# Mutating a minibinder against a bacterial DUF4259 protein

The target is a bacterial DUF4259 domain-containing protein.

Target sequence: MGTWDATIFGNDTSLDIKEEFFERYNQGEDANTIKNDLTSDLYDDDMYDVLFALAHCLWEVGQLDDEFLLEIKEIILNKEDLELAQELGADSEFLEQRAENLEKFLEKISVKNKNLNN

Starting binder sequence: GEEEEELEAEVERIARRLYDLLKEPVLEELERKHQNFVAKLRAAMAATDDPEKRERLARFIAKAERAHAERVAGALNRLRYKLKKFVRAILQQ

Structure prediction before any mutation:
């Protein structure tokens, strides 16, 4: 893993996803279309970073559906991303910090985003 | 009406021809990315004697293999959609 920090957006992949999502969303594009485009080729060791970033973006705009939330929950609870990172050489301190951040992330996205306009 | 149906038929015809021309590069890129990811996992598996680590890596490889067909189908569907949108925009200028 490199020198990136363990927060959800502490890496280039997550930041790139967030930038593209909101650029397209703010221009009026459908959120599910953006999600499907950005997940069309999850064939890299950062594939989970893409999924977490999209879950955050969808949560922020009030469009994180229960099915995707369940998928994210299962990934985090089963530690699928942490296990892949470990097998590919991530150090233990990063993994511990990432696990704590993912637990807090799951708690956040499991409830409605309070910043949505009513 | 009849004019809108004729437009959509022409959109479909042209988009289909473009799809037939462009799908091969899409398939080649998806296969390349797939094989690169599987190769990383196989290299990690070859580097360890730990049977639990080897089993976990084997599960990731199997998951990638099972998902590949769905990802290919999804990418081809998105290509069809984008081409129809593009052709429609051109014909309506």
């Amino acid at each position: 893993m490199g020198t990136w920090d363990a927060t959800i957006f502490g890496n280039d992949t997550s930041l790139d996803i967030k930038e593209e999502f909101f650029e397209r969303y703010n221009q009026g594009e459908d959120a599910n279309t953006i999600k499907n485009d950005l997940t069309s080729d999850l064939y890299d060791d950062d594939m989970y970073d893409v999924l977490f970033a999209l879950a955050h973006c969808l949560w922020e705009v009030g469009q994180l559906d229960d099915e995707f939330l369940l998928e994210i929950k299962e990934i985090i609870l089963n530690k699928e991303d942490l296990e892949l990172a470990q097998e590919l050489g991530a150090d233990s301190e990063f993994l511990e910090q990432r696990a704590e951040n993912l637990e807090k992330f799951l708690e956040k996205i499991s409830v409605k985003n309070k910043n949505l306009n009513n | 009406g009849e004019e809108e149906e004729e437009l959509e038929a022409e959109v479909e015809r042209i988009a289909r021809r473009l799809y037939d021309l462009l799908k091969e590069p899409v398939l080649e890129e998806l296969e390349r990315k797939h094989q690169n990811f599987v190769a990383k996992l196989r290299a990690a598996m070859a580097a360890t004697d730990d049977p639990e680590k080897r089993e976990r890596l084997a599960r990731f490889i199997a998951k990638a293999e099972r998902a590949h067909a769905e990802r290919v189908a999804g990418a081809l569907n998105r290509l069809r959609y984008k081409l129809k949108k593009f052709v429609r925009a051109i014909l309506q200028q």

All structures and binding outcomes described here come from computation, and none has been measured.

## Round 1: R59E+F60L

In the binder's second helix, Arg59 has no persistent target contact, while Phe60 lies against the target's Tyr48, Glu83 and Leu84. The pair is predicted to be tolerated, with essentially no change in rank, and the starting design remains the incumbent. Glu59 finds no partner and Leu60 reaches only Leu84, so an aromatic ring at 60 appears dispensable here.

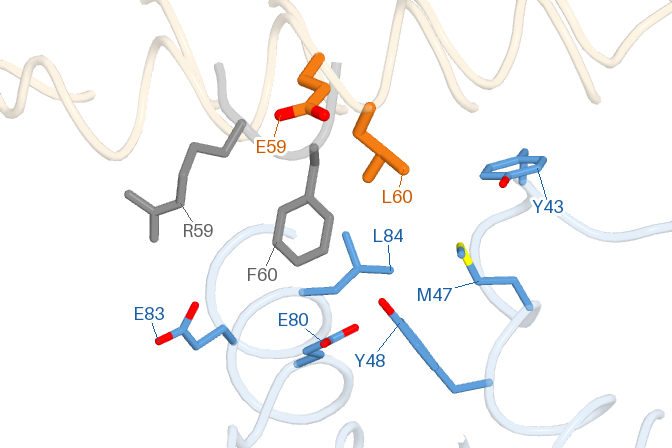
R59E+F60L near target Tyr48, Glu83 and Leu84, with old side chains in gray, new ones in orange and target residues in blue. Throughout, dashed lines are the polar contacts of just the one model drawn; the text counts only contacts that most of the models share.

## Round 2: F37I+L57I

Binder Phe37, in the first helix, sits among the target's Tyr43, Asp44, Met47 and Leu84; binder Leu57, in the second, touches target Glu87. Predicted affinity is lower, and both mutations are dropped. The variant has no reliable placement on the target, so its contacts cannot explain the result. Isoleucine's branching close to the backbone may suit these helical sites poorly.

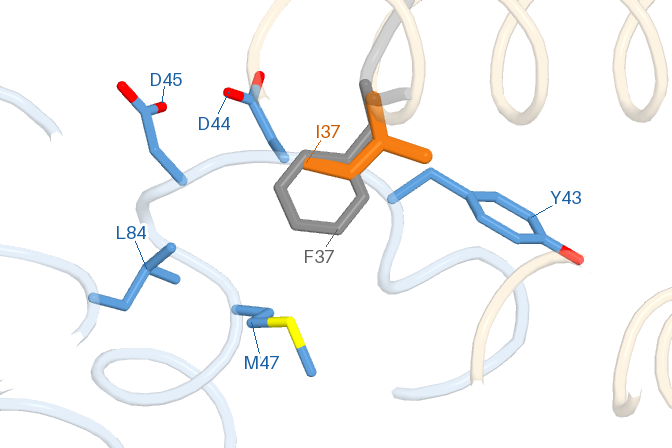
F37I laid onto the earlier design's pose, with target Tyr43, Asp44, Met47 and Leu84.

## Round 3: F37W+K40P

Binder Phe37 changes together with Lys40, which forms salt bridges from the first helix to target Asp44 and Asp45. The calculation disfavors the pair, and the incumbent stands. The binding geometry is again uncertain. Tryptophan could be too bulky, or proline could distort the helix while removing a useful charge.

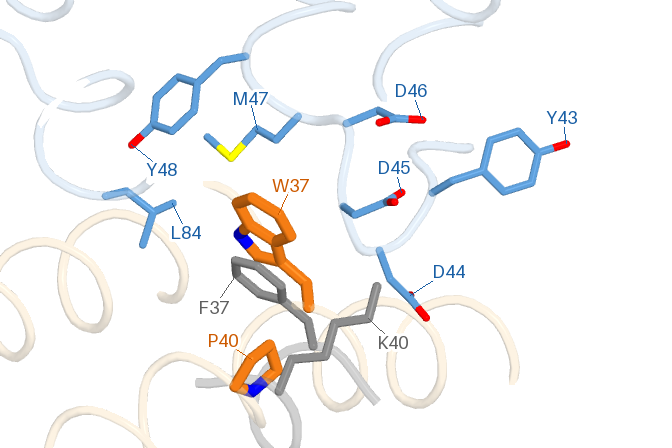
F37W+K40P with target Tyr43, Asp44, Asp45 and Met47.

## Round 4: H34Y+A75P

His34, in the binder's first helix, rests on Tyr43 in a target loop; Ala75, in the second helix, makes no lasting contact. Predicted affinity is much higher, and this variant becomes the incumbent. Tyr34 keeps the Tyr43 contact, Pro75 meets target Ser40, and binder Asn77 gains a hydrogen bond to target Asp37. The larger ring may cover Tyr43 better, or proline may reposition the helix; their contributions are not separated.

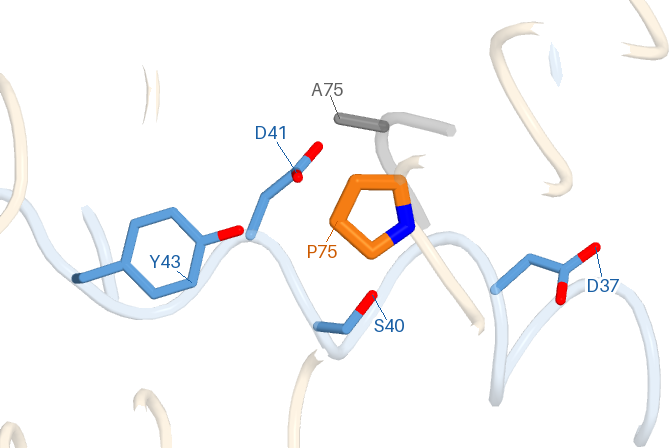
A75P near target Asp37, Ser40 and Asp41, with the old binder laid onto the new pose.

## Round 5: F60M+R71A

In the binder's second helix, Phe60 contacts target Tyr48, Glu83 and Leu84, and Arg71 lies against target Tyr43. The double mutant ranks higher and is carried forward. Met60 retains those partners, while Ala71 touches target Ser40. Flexible methionine may fit the patch more easily, and shortening residue 71 may make room around Tyr43, which binder Lys33 now contacts.

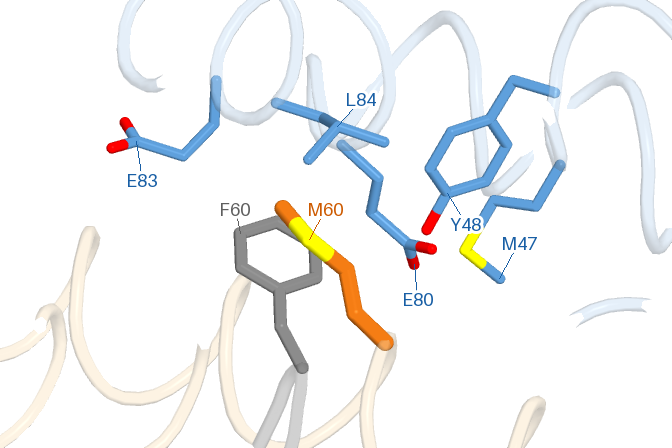
F60M with target Tyr48, Glu83 and Leu84.

## Round 6: K63F+P75A

Lys63, in the binder's second helix, runs along target Met47, Tyr48 and Ile75 and forms a salt bridge with Glu80. Binder Pro75 now has no stable contact. This combination is predicted to be severely damaging and is discarded. Phe63 reaches target Leu42 and Met47 but cannot pair with an acid, and Ala75 only grazes target Asp37 and Ser40. The lost charge is a plausible cause, though either mutation could contribute.

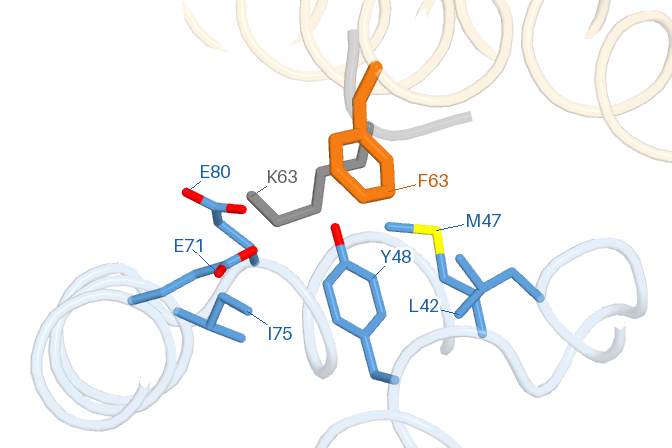
K63F with target Leu42, Met47, Tyr48, Ile75 and Glu80.

## Round 7: L41V+A64Y

Leu41, in the binder's first helix, brushes target Leu84, and Ala64, in the second, sits against target Tyr43. The variant ranks far lower, leaving the incumbent in place. Val41 makes no steady contact, and Tyr64 lies on target Met47, which binder Phe37 no longer touches. A large ring at 64 may crowd its neighbors out.

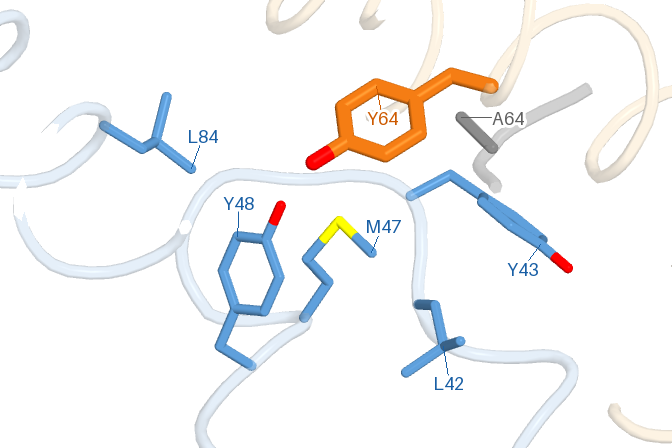
A64Y with target Tyr43, Met47 and Tyr48.

## Round 8: K63F

Binder Lys63, with its contacts to target Met47, Tyr48, Ile75 and Glu80, is now mutated alone. The calculation strongly disfavors the change, which is not kept. Phe63 holds on to Met47 only. This mutation could therefore account for the round 6 result, probably because lysine offers both a flexible hydrocarbon chain for packing and a charged tip for a nearby acid.

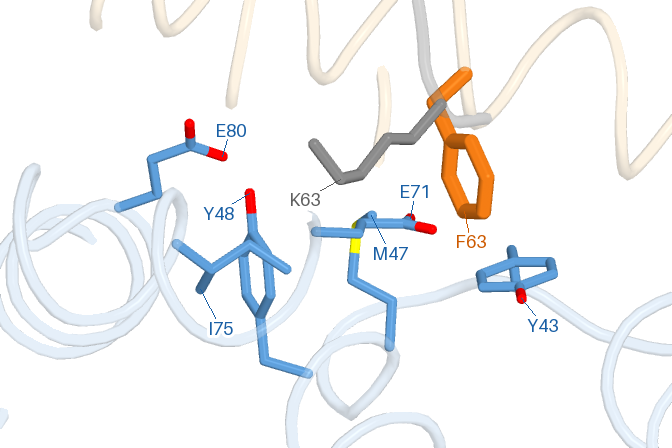
K63F with target Met47, Tyr48, Ile75 and Glu80.

## Round 9: A67Y+P75A

Ala67, in the binder's second helix, touches target Leu42 and Tyr43, while binder Pro75 lacks a regular partner. The pair is predicted to be advantageous and gives a new incumbent. Tyr67 extends across target Thr39, Leu42 and Leu51 and hydrogen-bonds to Glu71, whereas the restored Ala75 makes only marginal contact. The backbone at binder positions 64 and 68 also gains hydrogen bonds to target Tyr43. Tyrosine probably fills space that alanine left open, although it is not tested alone.

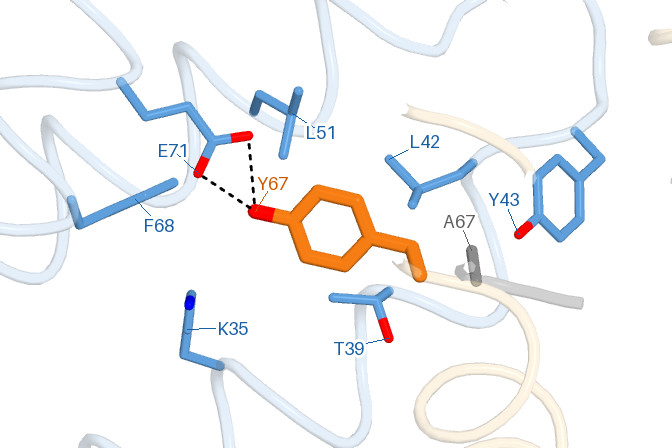
A67Y with target Thr39, Leu42, Leu51 and Glu71.

## Round 10: K63F

In the new incumbent, binder Lys63 still lies along target Met47, Tyr48 and Ile75, but its salt bridge is to Glu71. Predicted affinity is much lower with phenylalanine, so lysine stays. Phe63 touches target Met47, Leu51 and Glu71 without forming an ion pair. The site seems to favor a positive charge whichever glutamate is the partner.

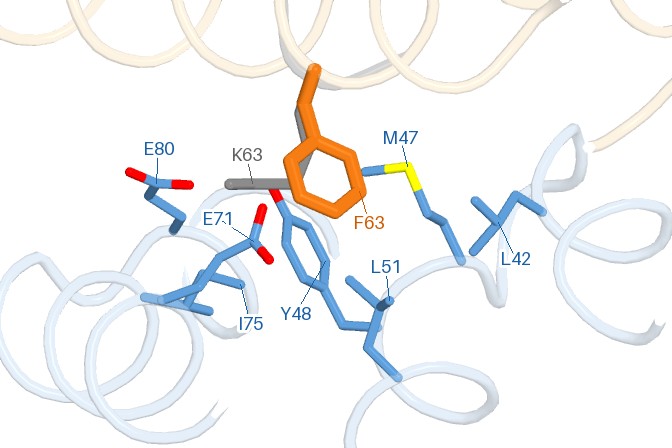
K63F with target Met47, Leu51, Glu71 and Glu80.

## Round 11: R78Y

Arg78, late in the binder's second helix, forms salt bridges with target Glu20 and Asp41, hydrogen-bonds to Ser40 and contacts Asp37 and Leu38, close to the like-charged Arg24. The mutant ranks far below the incumbent and is set aside. Tyr78 hydrogen-bonds to target Glu20 and touches Asp37, but the salt bridges are gone. Charge pairing in this acidic patch apparently outweighs any repulsion from Arg24.

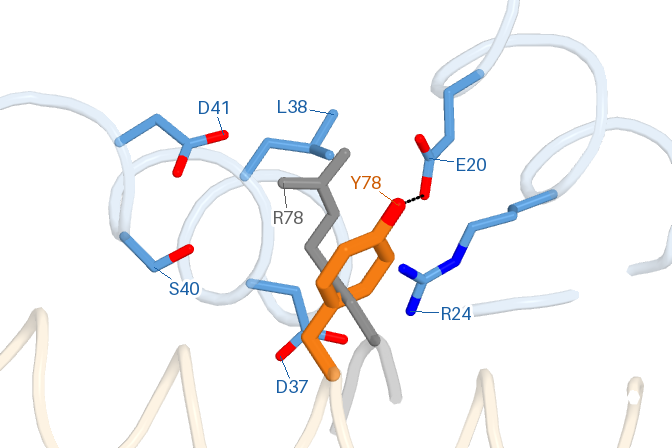
R78Y with target Glu20, Arg24, Asp37, Ser40 and Asp41.

## Round 12: F37R+A71L

Binder Phe37 contacts target Tyr43, Asp45, Met47 and Leu84, and binder Ala71 touches Tyr43. The calculation disfavors this pair by a wide margin, and neither mutation is retained. Arg37 keeps Tyr43 and Met47 but loses Leu84 and forms no salt bridge; Leu71 adds target Thr39. An unpaired charge in a largely nonpolar site may be costly, as may extra bulk at 71.

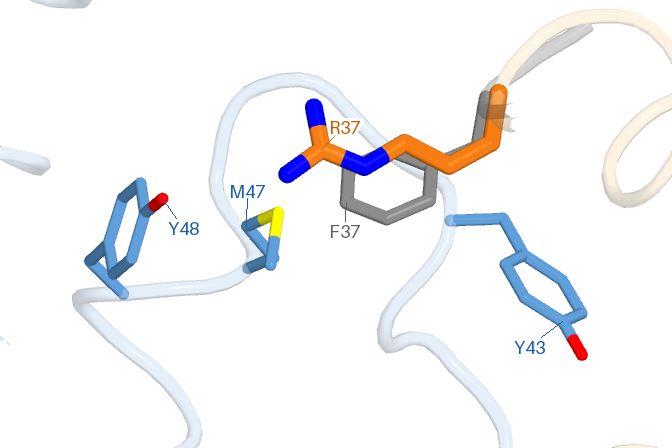
F37R with target Tyr43, Met47 and Tyr48, the old binder laid onto the new pose.

## Round 13: R59T+G74A

In the binder's second helix, Arg59 now forms a salt bridge with target Glu80, and Gly74 skims target Asn36, Asp37 and Ser40. The variant ranks lower, so the incumbent is unchanged. Thr59 scarcely reaches target Asn78 and Glu80, while Ala74 packs against Asp37 and Ser40. The lost ion pair may matter, though Arg59 was replaceable in round 1, when it had no partner. The added methyl at 74 could also hinder close approach.

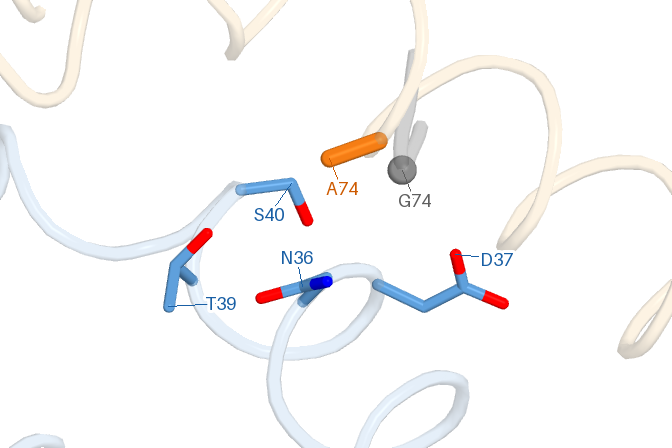
G74A with target Asn36, Asp37 and Ser40.

## Round 14: H68Y

His68, in the binder's second helix, hydrogen-bonds through its backbone to target Tyr43. Predicted affinity is higher with tyrosine, and the mutation joins the incumbent. Tyr68 preserves that bond and adds packing against Tyr43. Better enclosure of the target's ring is the likely gain, even though binder Lys40 loses its salt bridge to target Asp45.

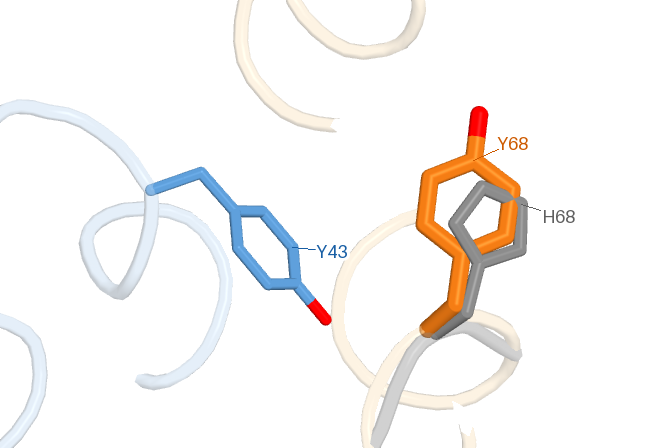
H68Y beside target Tyr43.

## Round 15: Y34H+M60F

Both mutations restore starting residues. Binder Tyr34 rests on target Tyr43, and binder Met60 contacts target Tyr48, Glu80, Glu83 and Leu84. The reversal is predicted to be highly damaging and is not adopted. His34 hardly reaches Tyr43, and binder Phe37 loses it, whereas Phe60 keeps all of methionine's partners. This points toward weaker packing around Tyr43, without excluding a poorer fit at 60.

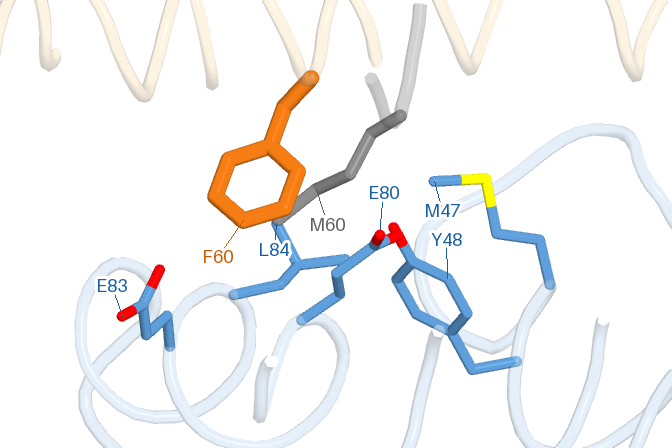
M60F with target Tyr48, Glu80, Glu83 and Leu84.

## Round 16: K63Y+E70M

Binder Lys63 pairs with target Glu71 and lies along Met47, Tyr48 and Ile75; binder Glu70, in the same helix, touches target Asn36. The calculation favors the incumbent, which is retained. Tyr63 contacts Met47, Glu71 and Ile75 but has no salt bridge, and Met70 adds target Thr39. As with phenylalanine, the missing charge at 63 is a likely cause, though E70M may contribute.

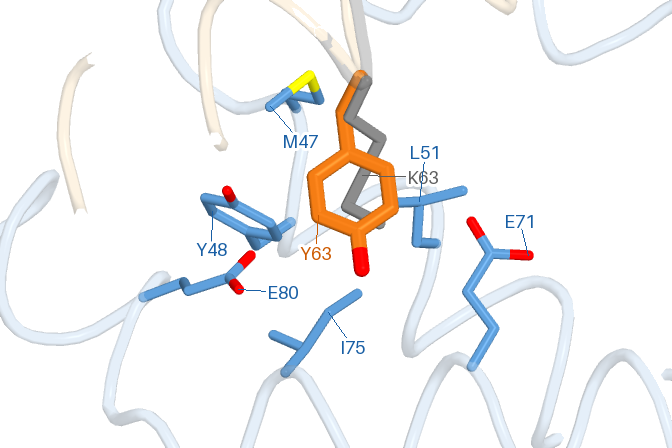
K63Y with target Met47, Glu71 and Ile75.

## Final design

The best design is the round 14 variant, H34Y+F60M+A67Y+H68Y+R71A relative to the start. Its predicted affinity is far higher than that of the starting binder, and its interface is modelled with confidence.

Final binder sequence: GEEEEELEAEVERIARRLYDLLKEPVLEELERKYQNFVAKLRAAMAATDDPEKRERLARMIAKAERYYAEAVAGALNRLRYKLKKFVRAILQQ

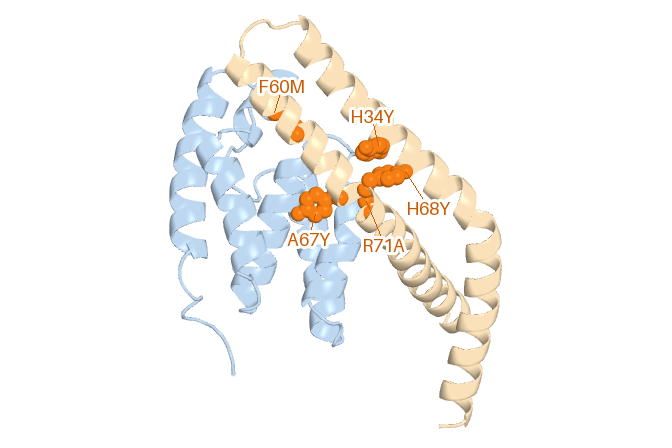
The final complex, with the target in pale blue, the binder in pale orange and side chains that differ from the start as orange spheres.

## What the target wants from a binder

The predictions favor enclosing the target's Tyr43 with aromatic side chains at binder positions 34, 37 and 68, alongside small residues at 64 and 71. Binder Phe37 also reaches target Met47 and Leu84, Met60 covers Tyr48 and Leu84, and Tyr67 spans Leu42 and Leu51 while hydrogen-bonding to Glu71. Among these choices, only Tyr68 is supported by a single mutation.

Around this core, the calculations favor positive charges facing the target's acids. The evidence is clearest for binder Lys63, paired with target Glu71, and binder Arg78, paired with Glu20 and Asp41. Binder Lys33, Lys53, Arg56 and Arg59 supply further modelled salt bridges to target Asp44, Glu87, Glu83 and Glu80, respectively.

The main predicted liability is an aromatic replacement for binder Lys63 or Arg78. Replacing Phe37, placing proline at 40, and enlarging Ala64, Ala71 or Gly74 are also disfavored, although each was tested only alongside another mutation.